Target, a DUF952 domain-containing protein from Aquisalinus (possibly one domain of a longer chain): MEPTIIYRLLTEEDWSAARADALVPRRAIDEADGYFHLSAENQLIETANLHFDGTDTLFALGFDAAALEADLKWEMAPKRGQEFPHFYGDALRVKHADRLLRLDRRPGGSFAVTGMDSL
Starting binder, a nanobody: QVQLVESGGGLVQAGGSLKVSCAASGRTRSIFSTAWFRQAPGKEREFVSGILVIGETYYADSVKGRFTISRDNTKNTVSLQMDSLKPEDTAVYYCAAATKPNEDITSPEYYDYWGQGTQVTVSS

A model of the two together, with the target as the first chain:
Amino acid sequence: MEPTIIYRLLTEEDWSAARADALVPRRAIDEADGYFHLSAENQLIETANLHFDGTDTLFALGFDAAALEADLKWEMAPKRGQEFPHFYGDALRVKHADRLLRLDRRPGGSFAVTGMDSL
Amino acid sequence: QVQLVESGGGLVQAGGSLKVSCAASGRTRSIFSTAWFRQAPGKEREFVSGILVIGETYYADSVKGRFTISRDNTKNTVSLQMDSLKPEDTAVYYCAAATKPNEDITSPEYYDYWGQGTQVTVSS
Repeated sequence: MEPTIIYRLLTEEDWSAARADALVPRRAIDEADGYFHLSAENQLIETANLHFDGTDTLFALGFDAAALEADLKWEMAPKRGQEFPHFYGDALRVKHADRLLRLDRRPGGSFAVTGMDSL
Repeated sequence: QVQLVESGGGLVQAGGSLKVSCAASGRTRSIFSTAWFRQAPGKEREFVSGILVIGETYYADSVKGRFTISRDNTKNTVSLQMDSLKPEDTAVYYCAAATKPNEDITSPEYYDYWGQGTQVTVSS
């Protein structure tokens, strides 16, 4: 069995709200699609670069996919040519994350992981 | 606490291949980066290759194109596939891990945890 860590990208505002509420807030795209958009480890940086070009700092909550399994589906995103993890549960809870990554934009414009905390 | 155990060293002919592995145990989810260093007799320990928490890889110029670092999350193992080996690659190979971001991934001082090393010998 291969443990898979999957990540939820959060703006600083989203992370502040998640810390306060113990729940990851939905973004507009999650509301529109009906699930939380998550990223596999190897999808994280590209997703940050493509969809968060308006900020220089992000956070990523890492979850063991097994902890989310009951409501997790891997579904094709045709524009990206890959399957992405989508979480269909009602709530994505901060207490189930086992790590937090900090991402900062490098001078070249791409995000890099610059910090990590165990949760 | 993180514990690192290397394996896979041995004797190989020049031009051959060898794979060394580093098994991590303990608080492995706190590992930010894992690297291979090597030390030949009479020389300083030098950086060989590294891999970051989300998979970005780095190589010393002397091994680029010949060595490949990889990670297996199911076994908590980082491996170094060494192809086209030369006598100059003869060294004790050490696995090292850091739990904090490293601005200088090539400096041994940034790594908190070290294995005991595995000998790689390349005969001509």

Both chains are numbered sequentially from their first residue. Every structure and every change in binding described here was computed; none was measured at the bench.

The modelled site was a mostly greasy strand surface with charged spots at its edges. On the target, I5, Y7, V113, T114, G115 and M116 lay in strands, as did D98 and S118, while E41, N42 and I45 sat on a helix. The starting binder met this surface with all three CDRs. In CDR1, R29 formed a salt bridge with target D98, and F32 lay against target V113 and M116. In CDR2, V53 touched target M116, and I54 sat against target I45 and V113. In CDR3, P101 covered target T114 and G115. From the framework, R71 paired with target E41 and T74 rested on target M1. This binder was the first template.

## Trial 1: R27K/R29K/I31E/P101I

The R27K/R29K/I31E/P101I mutant was predicted to lose a great deal of affinity for the target, so the template stayed as it was. In the template, R29 held target D98, P101 covered target T114 and G115, I31 only grazed target M116, and R27 had no lasting contact. The mutant had no reliable modelled placement, so its new contacts could not be read. Swapping greasy I31 for an acid beside M116 may have hurt, but the four changes were never separated.

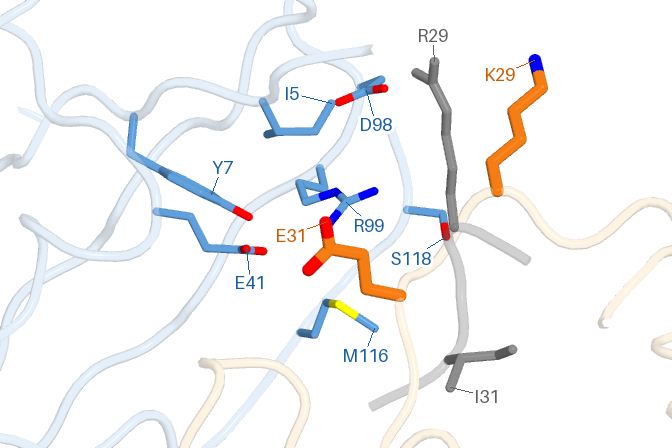
R29K and I31E laid onto the earlier design's pose, with the old side chains gray, the new ones orange, and target residues including D98, M116 and S118 blue. Dashes in these pictures mark polar contacts in a single prediction; the description keeps to bonds found in a majority of the models.

## Trial 2: R29E/S30T/I54V/P101R

With R29E/S30T/I54V/P101R made, the binder was predicted to bind the target much worse, and the template was kept. R29 had been paired with target D98, I54 had lain against target I45 and V113, and P101 had covered target T114 and G115; S30 had only brushed target M116 and S118. Again the model offered no trustworthy placement. R29E would have set an acid against acidic D98, a likely source of repulsion, though the share owed to each change stayed unknown.

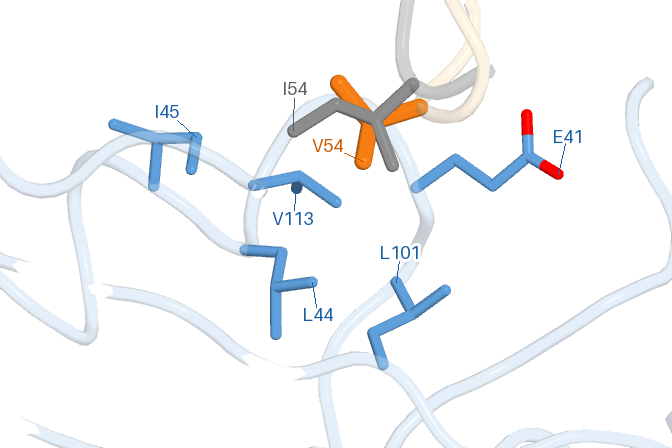
I54V in CDR2, with target residues E41, L44, I45, L101 and V113.

## Trial 3: T99R

According to the structural model, T99R left binding to the target about level, and the template was not replaced. T99, in CDR3, had no steady contact with the target. R99 reached only the fringe of target M116, while I54 picked up a contact with target Y7. So slight a touch from a long, charged side chain probably added little.

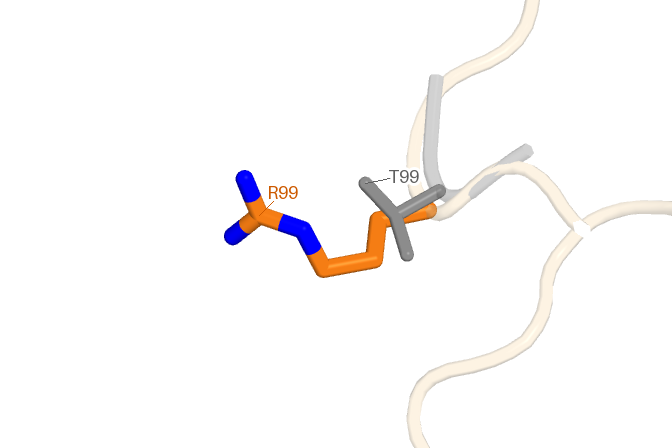
T99R in CDR3, where no target residue is close enough to be drawn.

## Trial 4: E56N

The E56N change was predicted to compromise affinity for the target, and the template stood. E56, near the end of CDR2, had no steady contact with the target, and neither did N56. The change removed a negative charge, but the contacts do not explain why that should have mattered.

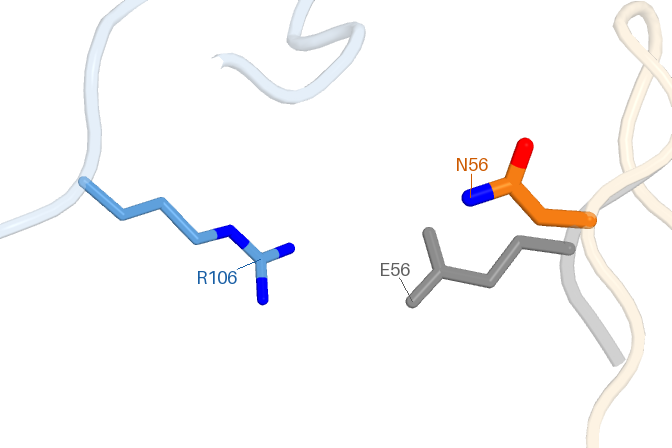
E56N in CDR2, with target residue R106.

## Trial 5: L52S/G55A/T99R/K100Q

Once L52S/G55A/T99R/K100Q was considered, binding to the target was expected to increase relative to the template, and this mutant became the new template. A55 lay against target E41 and N42, which G55 had not touched. The side chain of Q100 hydrogen-bonded to the backbone of target M116, where K100 had made no steady contact. R99 grazed M116, and S52, like L52, stayed clear of the target. Nearby, the backbone of V53 gained a hydrogen bond to target Y7, and I54 also reached Y7. One less welcome change brought D72 close to target E2, acid to acid. The added methyl of A55 and the polar, uncharged Q100 plausibly helped, but only T99R had been tried alone, and it had been neutral.

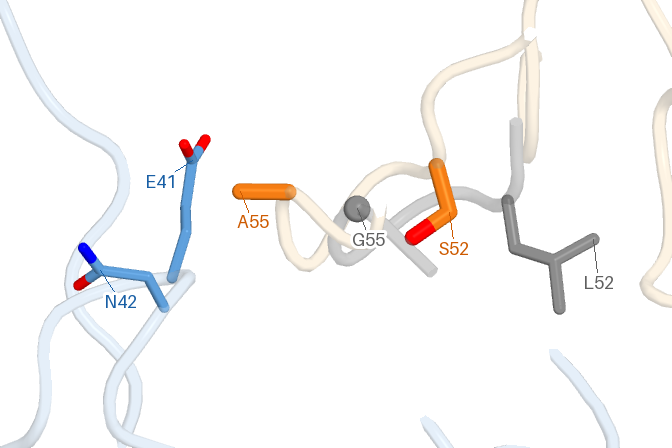
G55A and L52S in CDR2, with target residues E41 and N42.

## Trial 6: F32P

F32P in the binder, compared with the template, produced much looser predicted binding, and the template was retained. F32, in CDR1, had rested on target V113 and M116. No dependable placement emerged for the proline mutant. The loss of a broad aromatic ring from a greasy patch is the likeliest reason.

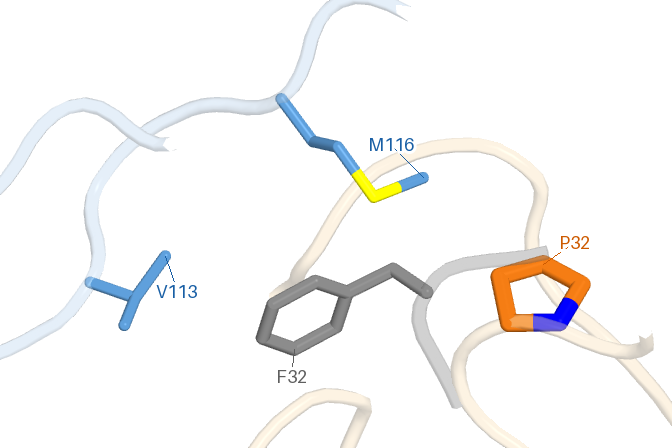
F32P laid onto the earlier design's pose, with target residues V113 and M116.

## Trial 7: F32I

The F32I mutant was predicted to lose much of its affinity for the target, leaving the template unchanged. Where F32 had covered target V113 and M116, I32 only skimmed V113 and G115. R29 no longer lay against target D98, and the V53 backbone lost its hydrogen bond to target Y7. Isoleucine is greasy too, so the missing piece was probably the size and flatness of the aromatic ring.

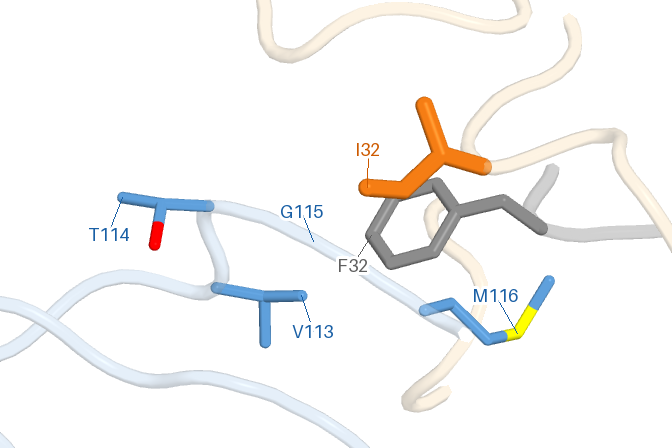
F32I in CDR1, with target residues V113, T114, G115 and M116.

## Trial 8: N102S

With N102S made, the binder was predicted to bind the target better, and S102 was carried into the template. Neither N102 nor S102, both in CDR3, had a steady contact with the target. The visible gain lay elsewhere: framework N73 came to rest on target I5. Any benefit was therefore probably indirect, and the contacts do not show how a smaller side chain at 102 brought it about.

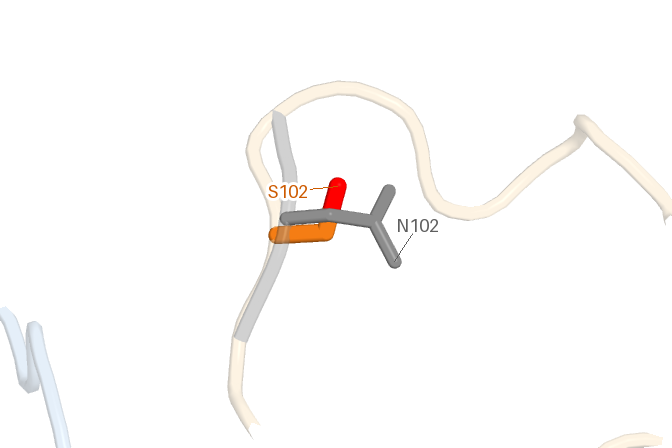
N102S in CDR3, where no target residue is close enough to be drawn.

## Trial 9: F32I

According to the structural model, F32I, now made in the template carrying S102, strongly decreased binding to the target, and the template held. This time I32 did keep contact with target V113 and M116. I54 gained target L44 and E56 gained target I45, yet the V53 backbone lost target Y7, N73 lost target I5, and Q100 lost the backbone of target M116. Touching the same two residues was not enough, which again suggests that the aromatic ring itself mattered.

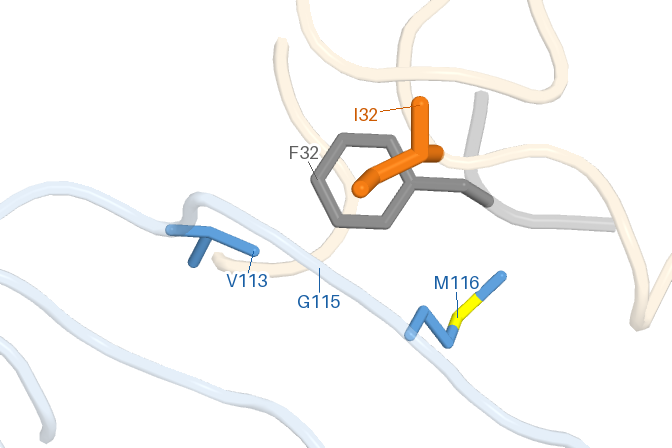
F32I in the updated template, with target residues V113, G115 and M116.

## Trial 10: I54R

The I54R change was predicted to compromise affinity for the target severely, so I54 remained. In the template, I54 lay among target Y7, I45 and V113, at the center of the CDR2 contact. The arginine mutant had no placement firm enough to interpret. A charged side chain was likely a poor match for these largely greasy surroundings.

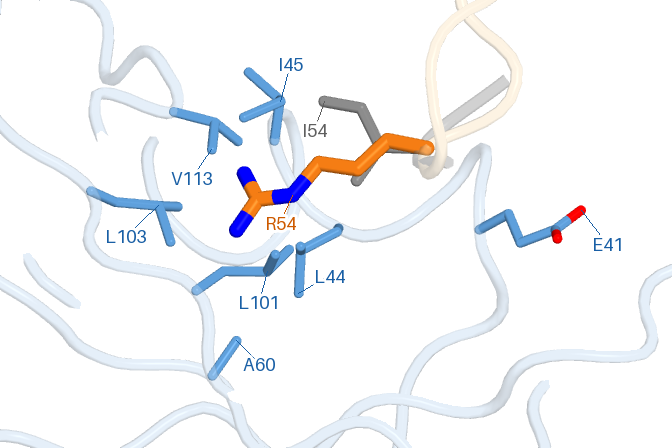
I54R laid onto the earlier design's pose, with target residues including I45, L101 and V113.

## Trial 11: I54H

Once I54H was considered, binding to the target was expected to fall far below that of the template, which was kept. The isoleucine at stake was the one touching target Y7, I45 and V113. Histidine, too, left the modelled complex without a settled arrangement. It is smaller than arginine but still polar, so polarity at this spot is the probable fault.

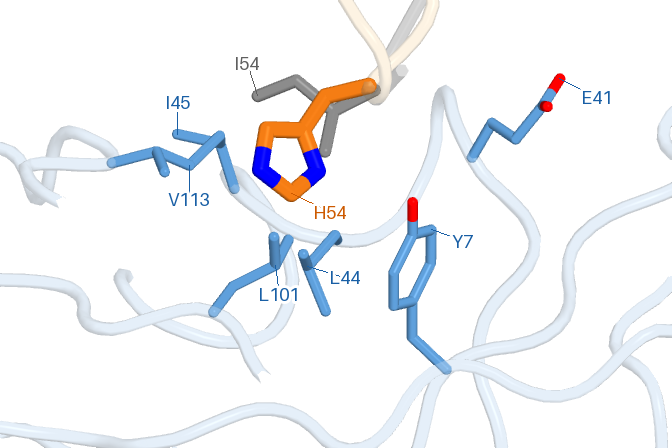
I54H laid onto the earlier design's pose, with target residues Y7, E41, L44, I45, L101 and V113.

## Trial 12: S30D

S30D in the binder, compared with the template, produced tighter predicted binding, and D30 joined the template. S30, in CDR1, had only brushed target M116 and S118; D30 formed a hydrogen bond with S118. Next to it, R29 gave up its salt bridge with target D98, settled against S118, and used its side chain to hydrogen-bond to the backbone of target L119. V53 gained contact with target I5, while N73 lost a hydrogen bond to target E41. The longer, acidic side chain probably suited polar S118 better than serine had.

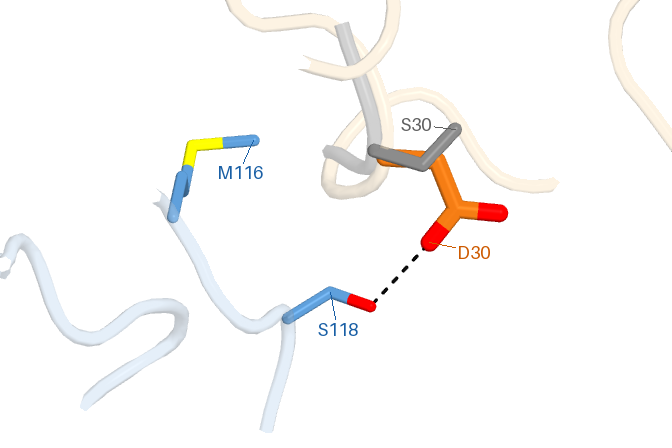
S30D in CDR1, with target residues M116 and S118.

## Trial 13: R27K/F32D/A55S/E103L

The R27K/F32D/A55S/E103L mutant was predicted to lose much of its affinity for the target, and the template was unchanged. R27 had hydrogen-bonded to target S118; K27 made no steady contact. D32 kept target M116 but lost V113. S55 exchanged the contact with target E41 and N42 for a hydrogen bond to E41, and L103 merely skimmed target R106 and A112. The V53 backbone also lost target Y7. A charged D32 in place of an aromatic ring was a probable liability, though the set was not taken apart.

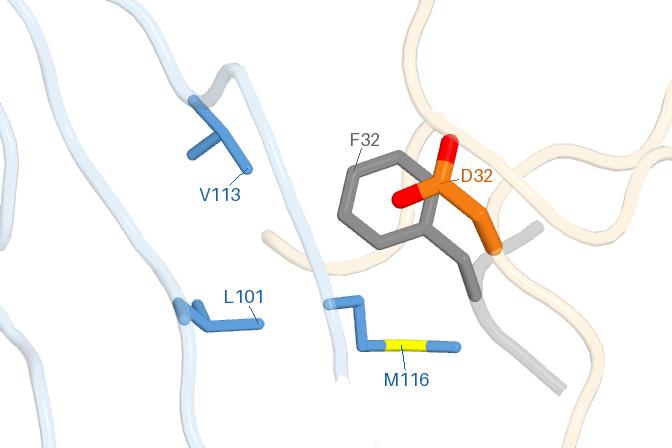
F32D in CDR1, with target residues L101, V113 and M116.

## Trial 14: R27I/R29E/F32L/I54R

With R27I/R29E/F32L/I54R made, the binder was predicted to bind the target much worse, and the template stayed. The changes replaced R27 and R29, which held target S118 and the backbone of L119, along with F32 on target V113 and M116 and I54 on target Y7, I45 and V113. The mutant's own contacts could not be read with any confidence. I54R had already been harmful alone, so its charge probably contributed here; the other three were not isolated.

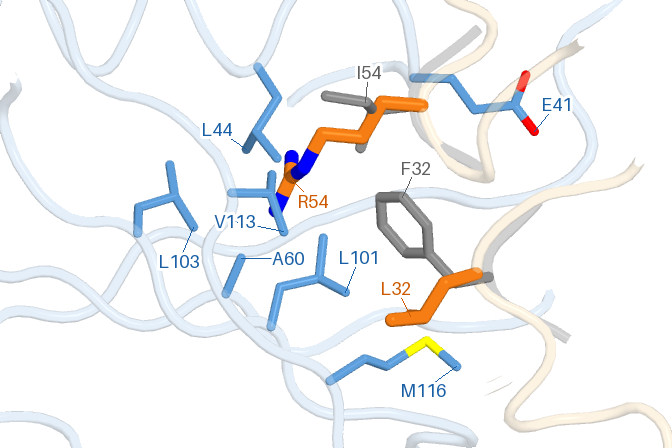
I54R and F32L laid onto the earlier design's pose, with target residues including L44, V113 and M116.

## Trial 15: D30S/A55G/Q100K/S102N

According to the structural model, D30S/A55G/Q100K/S102N strongly decreased binding to the target, and the template was kept. All four positions returned to their starting residues. S30 fell back to brushing target M116 and S118, G55 barely met target E41, and K100 lost the backbone of target M116; residue 102 stayed out of contact. R29 returned to target D98 but left S118. Losing polar contacts at 30 and 100 together is a plausible cause, with the individual shares unresolved.

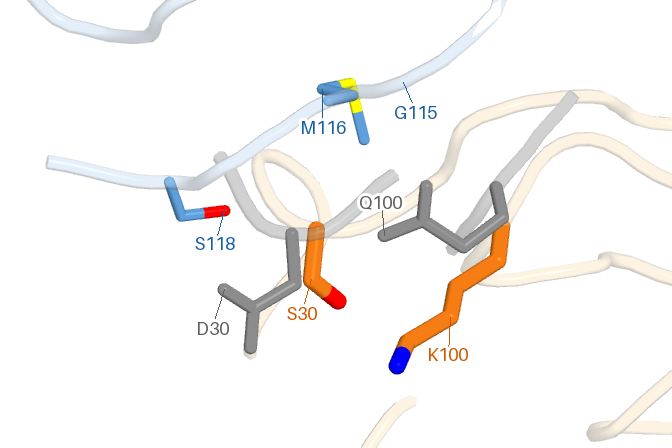
D30S and Q100K, with target residues G115, M116 and S118.

## The final binder

The best design was the S30D mutant from trial 12, carrying S30D, L52S, G55A, T99R, K100Q and N102S. It was predicted to bind far better than the starting binder.

Final binder: QVQLVESGGGLVQAGGSLKVSCAASGRTRDIFSTAWFRQAPGKEREFVSGISVIAETYYADSVKGRFTISRDNTKNTVSLQMDSLKPEDTAVYYCAAARQPSEDITSPEYYDYWGQGTQVTVSS

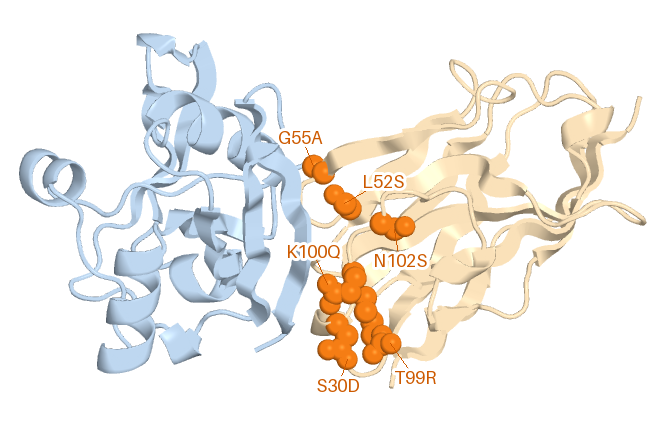
The whole final complex, with the target pale blue, the binder pale orange, and the side chains that differ from the start shown as orange spheres.

## What this target wants from a binder

The predictions favored a greasy center with a polar rim. Position 32 called for phenylalanine against target V113 and M116: proline and isoleucine each failed alone, and aspartate and leucine appeared only in losing groups. Position 54 called for isoleucine among target Y7, I45 and V113. Arginine and histidine there were strongly disfavored, while valine was never tested by itself.

At the rim, aspartate at 30 was favored for target S118, on the evidence of a single change. Arginine at 27 and 29, alanine at 55, glutamine at 100 and proline at 101 all made useful-looking contacts in the final model, but their replacements came only in groups, so keeping them is a cautious choice. R71, paired with target E41, was never varied.

Contact was not the whole story. Serine at 102 and glutamate at 56 were each favored over the alternative tried, without a clear contact to explain it, while arginine at 99 was neutral alone. The main things to avoid were polar or charged side chains at 54 and the loss of the aromatic ring at 32.